# Substitutions in a minibinder against a pyridoxamine 5'-phosphate oxidase family protein

The target was a pyridoxamine 5'-phosphate oxidase family protein from Paenibacillus.

Target sequence: MTETTTVLSDSLLNQLKKDPFALLHTADAKDGSPTSDAISWIWPDSNERLRFGLDARSRLIANLKEKPEVCVTLFAPGTVQSLYGHVSCVTESLEAVPFQIACYEMKIESIKDAMFHGGRLCVIPEFEITYDKRAADKLDGQVFAAIRKA

Starting binder sequence: SNNLSEEDLAQIEEIAKEVLKVIGISDDSLLLPIKTNLAFAIEDAEELGNPSEEVSMSFEANGETYVLSIKNGIISLSKDGKVLKRLPFKR

Backbone model:
């Protein structure tokens, strides 16, 4: 029997802080279709709350305003975890960043193991930056600092 | 940015939009990466204190590699060593 949990394990929390990467699943603002987007500006503000930095031009903002119920997929050693909850806007514009980046917060309402029966995840997805690494690192530092203080 | 004025950021936005137009991309998903390259390059060029020294940064779009550079107040977009567009940046 799958036990319902509402908080991130220490292992998941630490992995997310070290290598922020997730899929955010939302309903399309226009037709309600499920959508999935990879995000890297994700921060576990606590073991039961996540924060996201979103470019103000992102379609995700319209989706979240229309329907705040979301799913987040985390990839971890051996497993795929689905986090369910709803979001609210913390700010439309983070301070001390050069561009308009919104911050949204998800309250985690349930966490479920989404790995198919008889399988285990043997490799966690990695990504690489396709623009200047130093520029990206500087912006990421500004965004994560701003998310934590918002 | 902490080091760029609102006027600087507005120019960077307009230049980034022109870059997307020149390379034929209507998708705003690359706007932030391009703006970020430009902001960093401008600040890096300022720290060097020599406007004749070129600062260059690359980005990828649709499997192609483009280079943005700044030298003597001119931002250049190039691909495979060929300049596609030159845009002034006024400080």
């Amino acid at each position: 029997m799958t036990e319902t949990t509402t908080v991130l394990s220490d292992s998941l929390l630490n992995q997310l802080k070290k290598d922020p990467f997730a899929l955010l699943h939302t309903a399309d603002a226009k037709d309600g279709s499920p959508t999935s987007d990879a995000i890297s500006w994700i921060w576990p503000d606590s073991n039961e709350r996540l924060r996201f930095g979103l470019d103000a031009r992102s379609r995700l903002i319209a989706n979240l305003k229309e329907k705040p119920e979301v799913c987040v997929t985390l990839f971890a050693p051996g497993t795929v975890q689905s986090l369910y909850g709803h979001v609210s806007c913390v700010t439309e514009s983070l301070e001390a960043v050069p561009f308009q980046i919104a911050c949204y917060e998800m309250k985690i309402e349930s966490i479920k193991d989404a790995m198919f029966h008889g399988g285990r995840l043997c490799v966690i997805p990695e990504f690489e930056i396709t623009y200047d690494k130093r520029a990206a690192d500087k912006l990421d530092g500004q965004v994560f600092a701003a998310i934590r203080k918002a | 940015s902490n080091n760029l004025s609102e006027e600087d950021l507005a120019q960077i936005e307009e230049i980034a939009k022109e870059v997307l137009k020149v390379i034929g991309i209507s998708d705003d998903s690359l706007l932030l990466p391009i703006k970020t390259n430009l902001a960093f390059a401008i600040e890096d060029a300022e720290e060097l204190g020599n406007p004749s020294e070129e600062v260059s940064m690359s980005f990828e779009a649709n499997g192609e590699t483009y280079v943005l550079s700044i030298k003597n107040g001119i931002i250049s977009l190039s691909k495979d060593g060929k300049v596609l567009k030159r845009l002034p940046f006024k400080r």

Every structure and binding outcome here was predicted by computation, and none was measured.

## Round 1

The binder substitutions L32A, N37H, F40Y and M57F were together predicted to weaken binding greatly relative to the parent, the best design so far. In that starting design, L32 lay against target W41, D55 and F99, and N37 touched target Y131 and hydrogen-bonded to the backbone of D132. Binder F40 covered target R134, A135 and K138, while M57 met target D132. The variant could not be placed reliably on the target, so no single cause could be identified.

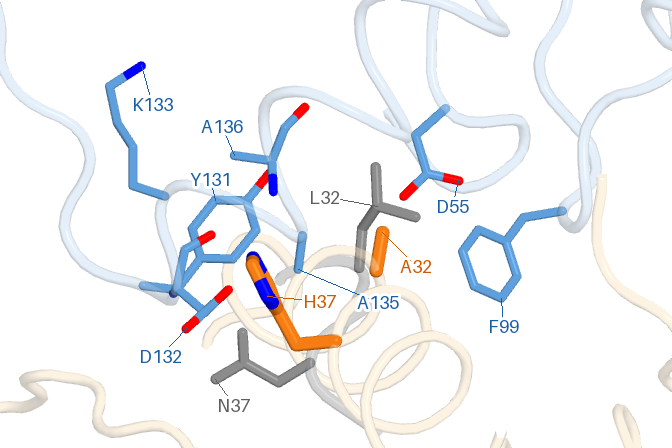
L32A and N37H laid onto the parent's pose near target D55, F99, Y131 and D132, with old side chains gray, new ones orange and target residues blue. Here and below, any dashes link polar atoms that lie close in one sampled model; the discussion ignores those that don't recur across predictions.

## Round 2

Combining E13P, L31F, D44N and M57F was predicted to impair binding severely. P13 lost the salt bridge to target R57, and proline, lacking a backbone NH, may also have disturbed the binder's first helix. F31 still rested on target R57, but N44 and F57 made no lasting contact. Although binder K35 gained a salt bridge to target D55, the first strand loosened: S58 lost its backbone hydrogen bond to target D132, and F59 left target Y131.

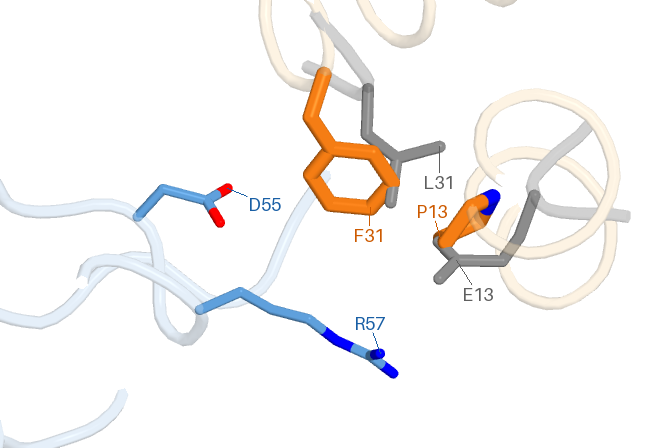
L31F and E13P with target D55 and R57.

## Round 3

With E13R, M57F, F59L and E60W, binding was predicted to weaken sharply. E13R reversed a charge that had paired with target R57, which would be expected to cause repulsion. The other substitutions altered the strand running along target T130, Y131 and D132. No dependable bound arrangement emerged, so either explanation remained conjecture.

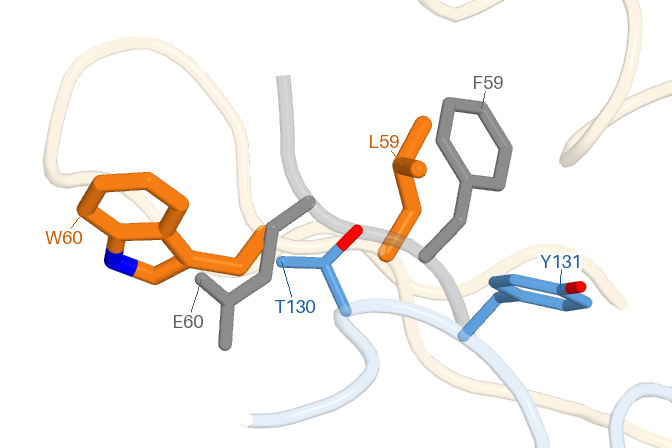
E60W and F59L with target T130 and Y131.

## Round 4

E6P and A45S were predicted to improve binding, and this variant became the parent. Neither position touched the target consistently before or after, so the contacts did not explain the gain. Proline is often well tolerated at the beginning of a helix, which made an effect on the binder's own fold one possibility.

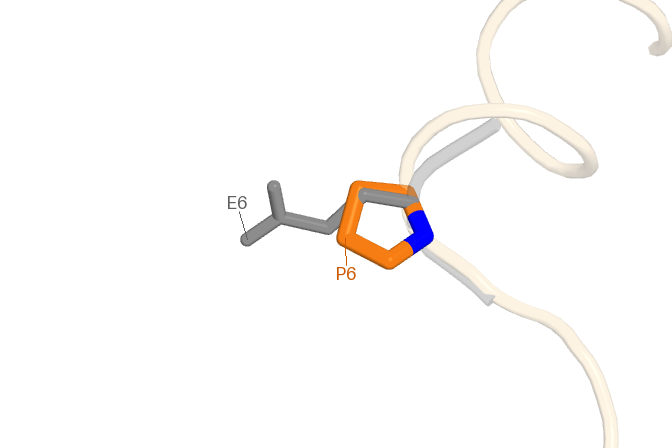
E6P, with no target residue close enough to be drawn.

## Round 5

The pair D28E and L31K, in the second helix, was predicted to weaken binding. In the parent, D28 formed a salt bridge with target R57 while L31 leaned against the same arginine. In the variant, E28 had no stable partner and K31 put a positive charge beside target R57. Exchanging attraction for repulsion plausibly caused the decline.

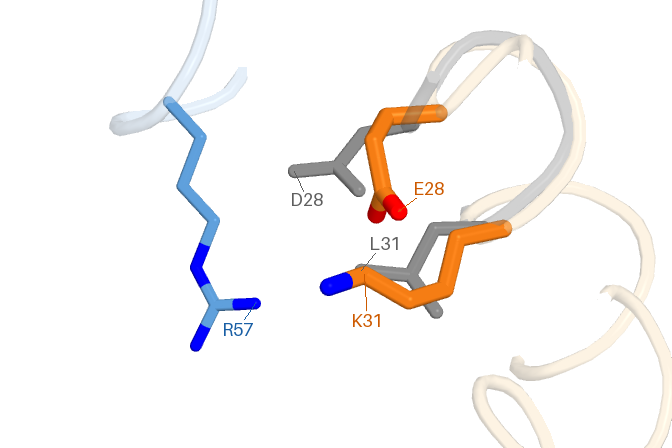
L31K and D28E with target R57.

## Round 6

D28E, this time with D44E, was predicted to strengthen binding, and both were carried forward. E28 preserved the salt bridge to target R57. Where D44 had only grazed target R134, E44 formed a salt bridge with it, probably because glutamate reaches one methylene farther. The result also suggested that L31K had been the main liability in round 5, although neither round isolated a substitution.

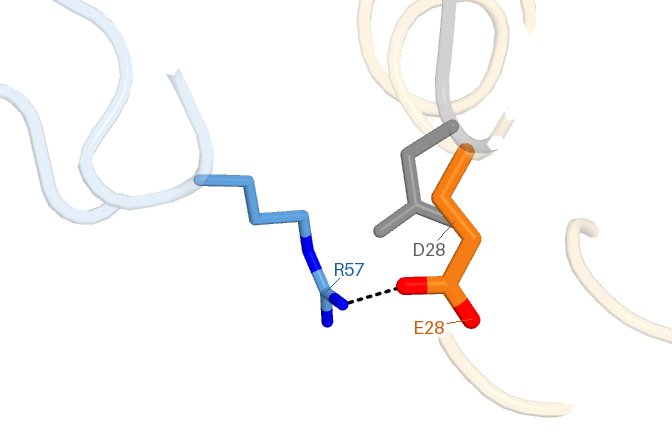
D28E with target R57.

## Round 7

Together, L31F, F40L, E43Y and E44Q were predicted to impair binding greatly. Neutral Y43 and Q44 merely brushed target K138 and R134, where the glutamates had formed salt bridges. The smaller L40 kept target R134 and A135 but no longer reached K138. F31 stayed on target R57, while L32 slipped away from target D55. A looser hold on the positively charged target helix was a likely cause.

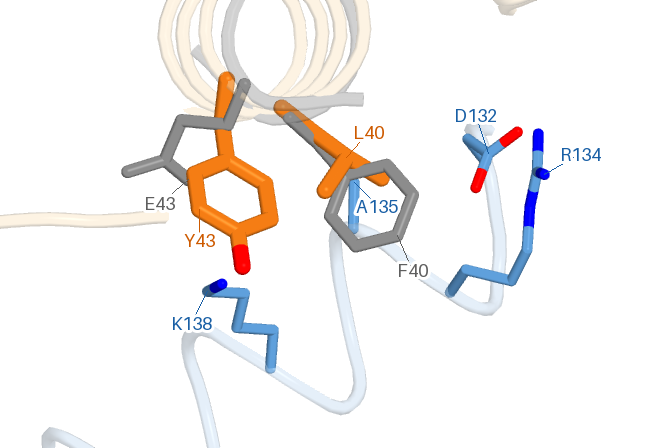
F40L and E43Y with target D132, R134, A135 and K138.

## Round 8

Introducing L32F and E44N was predicted to weaken binding substantially. F32 retained target W41 and F99 but exchanged D55 for L139, and N44 gave up the salt bridge to target R134. Binder E28 and L31 both lost target R57, suggesting that the bulky ring had shifted the helix. Gains elsewhere, including hydrogen bonds from binder N2 and S56 to target V97 and R134 respectively, did not compensate.

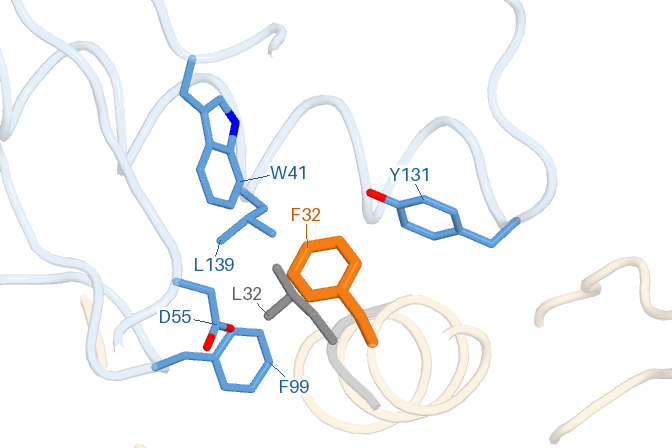
L32F with target W41, D55, F99, Y131 and L139.

## Round 9

F40W and E44F were predicted to leave binding essentially unchanged, so the parent was kept. W40 covered target R134, A135 and K138, as phenylalanine had. F44 lost the salt bridge to target R134, but the backbone of binder S56 gained a hydrogen bond to that arginine. The bridge therefore seemed dispensable in this setting, perhaps offset by the new bond or the larger ring at position 40.

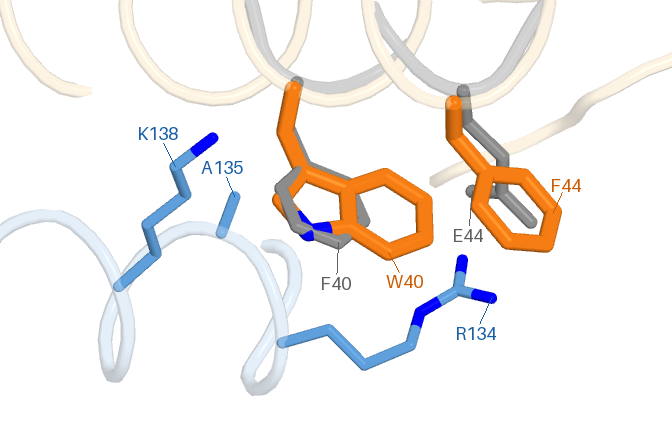
F40W and E44F with target R134, A135 and K138.

## Round 10

A variant carrying N2V, E13Q, T36V and E60R was predicted to impair binding markedly. Q13 could not form a salt bridge with target R57, and binder E28 lost its own as well. R60 kept the backbone hydrogen bond to target T130 but no longer nestled against it, and V2 lost the faint contacts of N2. Although V36 added target F99 to Y131, A135 and L139, the extra packing apparently did not cover these losses.

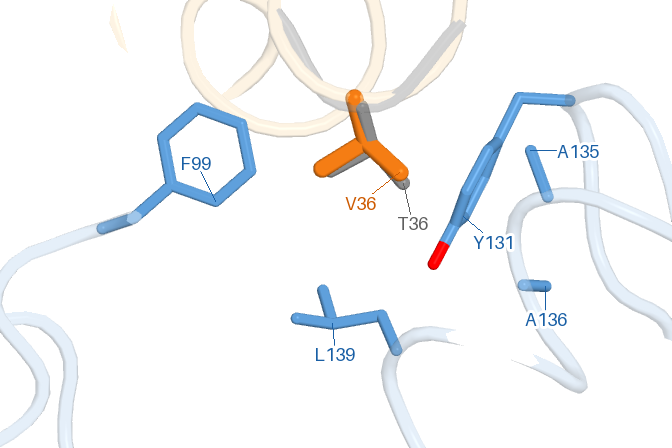
T36V with target F99, Y131, A135, A136 and L139.

## Round 11

L32E with K35Q was predicted to weaken binding greatly. E32 remained against target W41 and F99, placing a carboxylate in aromatic surroundings and close to negatively charged target D55, probably a costly mismatch. Q35 replaced a like-charge approach to target R57 with a hydrogen bond, but binder E13 and E28 both lost their salt bridges to that arginine.

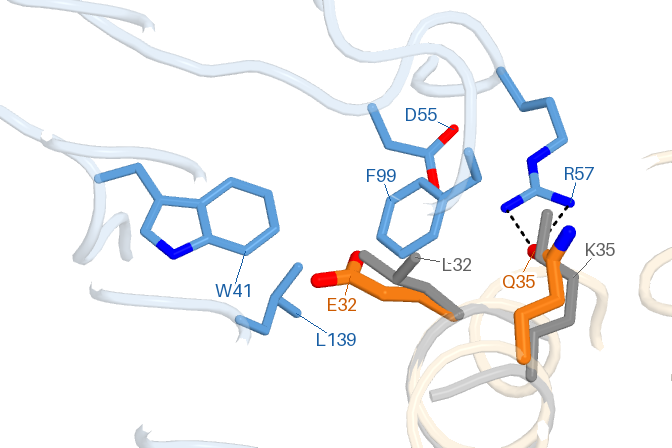
L32E and K35Q with target W41, D55, R57 and F99.

## Round 12

Making E13Q and E60Y was predicted to impair binding. Y60 preserved both the packing and the backbone hydrogen bond with target T130, whereas Q13 lost touch with target R57. The missing salt bridge was the likelier cause, consistent with the decline in every variant that replaced E13, though always alongside other substitutions.

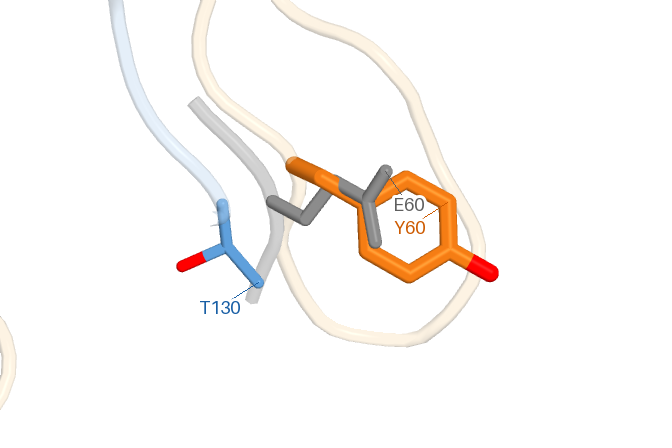
E60Y with target T130.

## Round 13

A39Y, A41M, N50D and F59Y were jointly predicted to strengthen binding, and all passed into the new parent. A39 had scarcely reached target F99, but Y39 lay against both P98 and F99. Neighbouring binder F40 left target R134 and gained L139 and Q142, while the S56 backbone hydrogen-bonded to target R134. Y59 stayed on target Y131, and M41 and D50 made no regular contact. Broader aromatic packing may have driven the gain, despite L9 and L31 easing away from target P98 and R57.

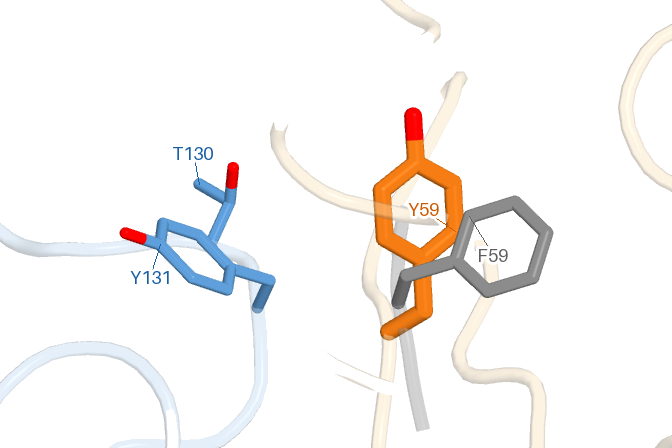
F59Y with target T130 and Y131.

## Round 14

S1N, A10K, K35M and Y59F were predicted neither to improve nor to impair binding, and were not kept. M35 held on to target F99 while removing a positive charge near R57. F59 met target Y131 as tyrosine had, suggesting that the hydroxyl mattered little, and N1 and K10 stayed outside the interface. Binder L31 regained its packing on target R57, but E60 lost its packing on target T130, so small effects may have cancelled.

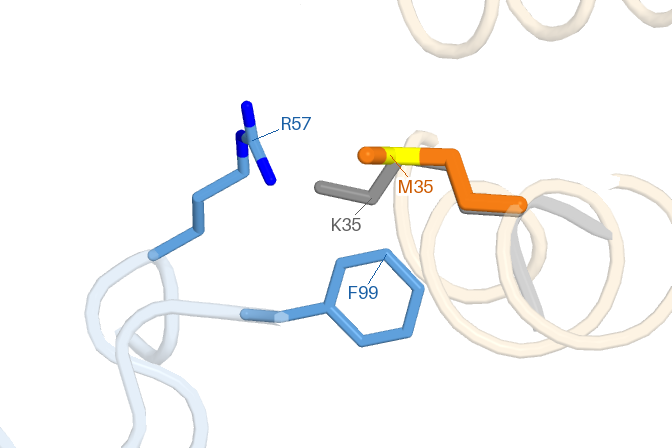
K35M with target R57 and F99.

## Round 15

After L31F and L32A, binding was predicted to weaken sharply. L31 had only skimmed target R57, and F31 made no persistent contact. The bigger change was at binder position 32, where alanine reached none of target W41, D55 or F99. With the earlier phenylalanine and glutamate variants, this suggested that the site suited both the size and the nonpolar character of leucine.

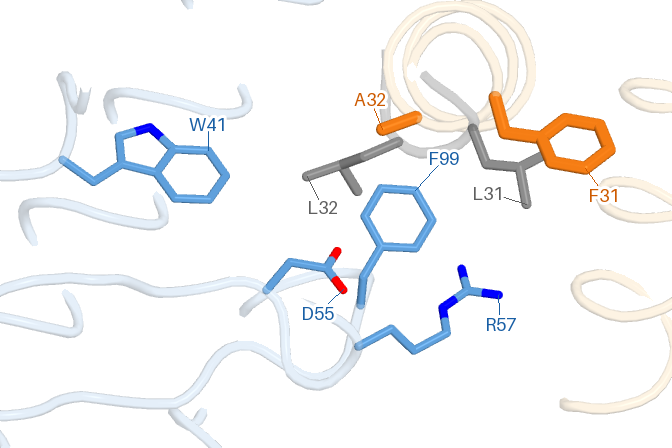
L32A and L31F with target W41, D55, R57 and F99.

## Round 16

The set L9A, E28R, M57L and E60W was predicted to impair binding severely. Reversing the charge at position 28 abolished its salt bridge to target R57. Branched L57 kept target D132 but missed R134 and A135, which the longer methionine had reached. A9 lost a marginal contact with target P98, and L32 lost target D55. Because W60 maintained the interactions with target T130, positions 28 and 57 were the stronger suspects.

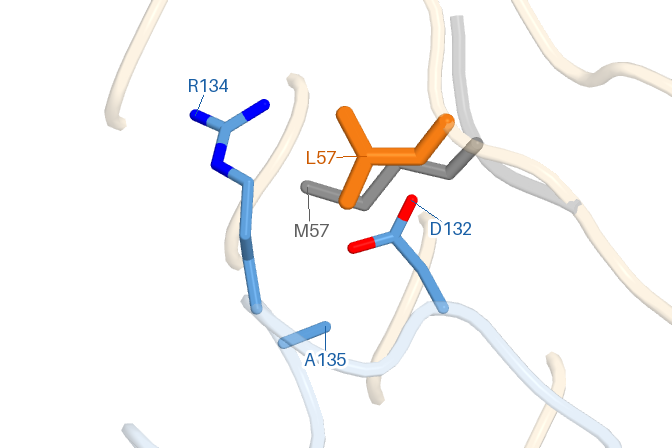
M57L with target D132, R134 and A135.

## Round 17

N37R and F40V were predicted to weaken binding greatly. The parent's N37 hydrogen-bonded to the backbone of target D132, and F40 spanned target P98, A135, K138, L139 and Q142. Arginine was probably too long for the first role and valine too small for the second, but the modelled complex was too uncertain to show this.

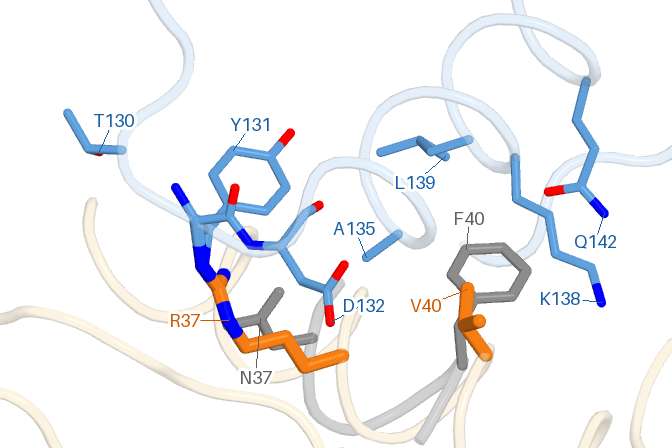
F40V and N37R with target Y131, D132, A135, K138, L139 and Q142.

## Round 18

Pairing P33F with F40I was predicted to impair binding substantially. Compact P33 had sat against target Y131, where phenylalanine might crowd the interface, and isoleucine lacked the flat ring that F40 had spread over the target helix. These remained inferences, since the variant had no trustworthy placement.

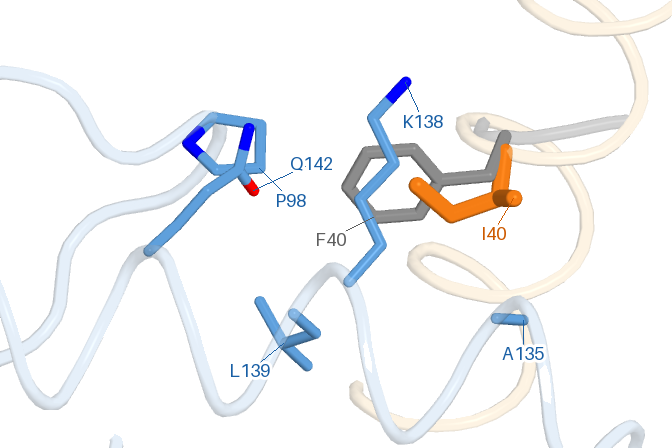
F40I with target P98, A135, K138, L139 and Q142.

## The resulting design and the target's preferences

The best design came from round 13 and carried E6P, D28E, A39Y, A41M, D44E, A45S, N50D and F59Y. Together these were predicted to strengthen binding greatly over the start, with a confidently modelled interface.

Final binder sequence: SNNLSPEDLAQIEEIAKEVLKVIGISDESLLLPIKTNLYFMIEESEELGDPSEEVSMSYEANGETYVLSIKNGIISLSKDGKVLKRLPFKR

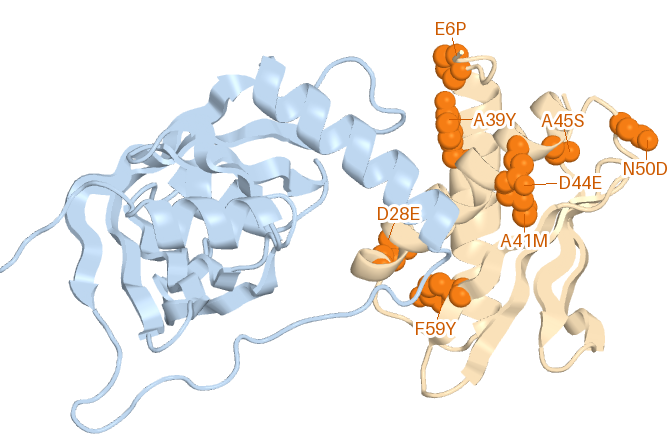
The whole final complex, with the target pale blue, the binder pale orange and side chains that differ from the start as orange spheres.

The predictions favored a largely nonpolar face on the binder's second helix. It had leucine at 32 against target W41 and F99, compact P33 and T36 against target Y131, tyrosine at 39 over target P98 and F99, and an aromatic ring at 40 on the target helix. Alongside it, binder N37 and the backbones of S58 and E60 hydrogen-bonded to the target's T130–D132 loop, supported by methionine at 57 and phenylalanine or tyrosine at 59.

Around this core, the predictions favored acidic binder residues: 13 and 28 facing target R57, 43 facing target K138 and, less strictly, 44 facing target R134. Since substitutions always came in groups, these preferences were inferred. The changes to avoid appeared to be new positive charges near target R57, loss of the acid at binder position 13, a resized or charged residue at 32, bulky residues at 33 or 37, and a smaller aliphatic side chain at 40.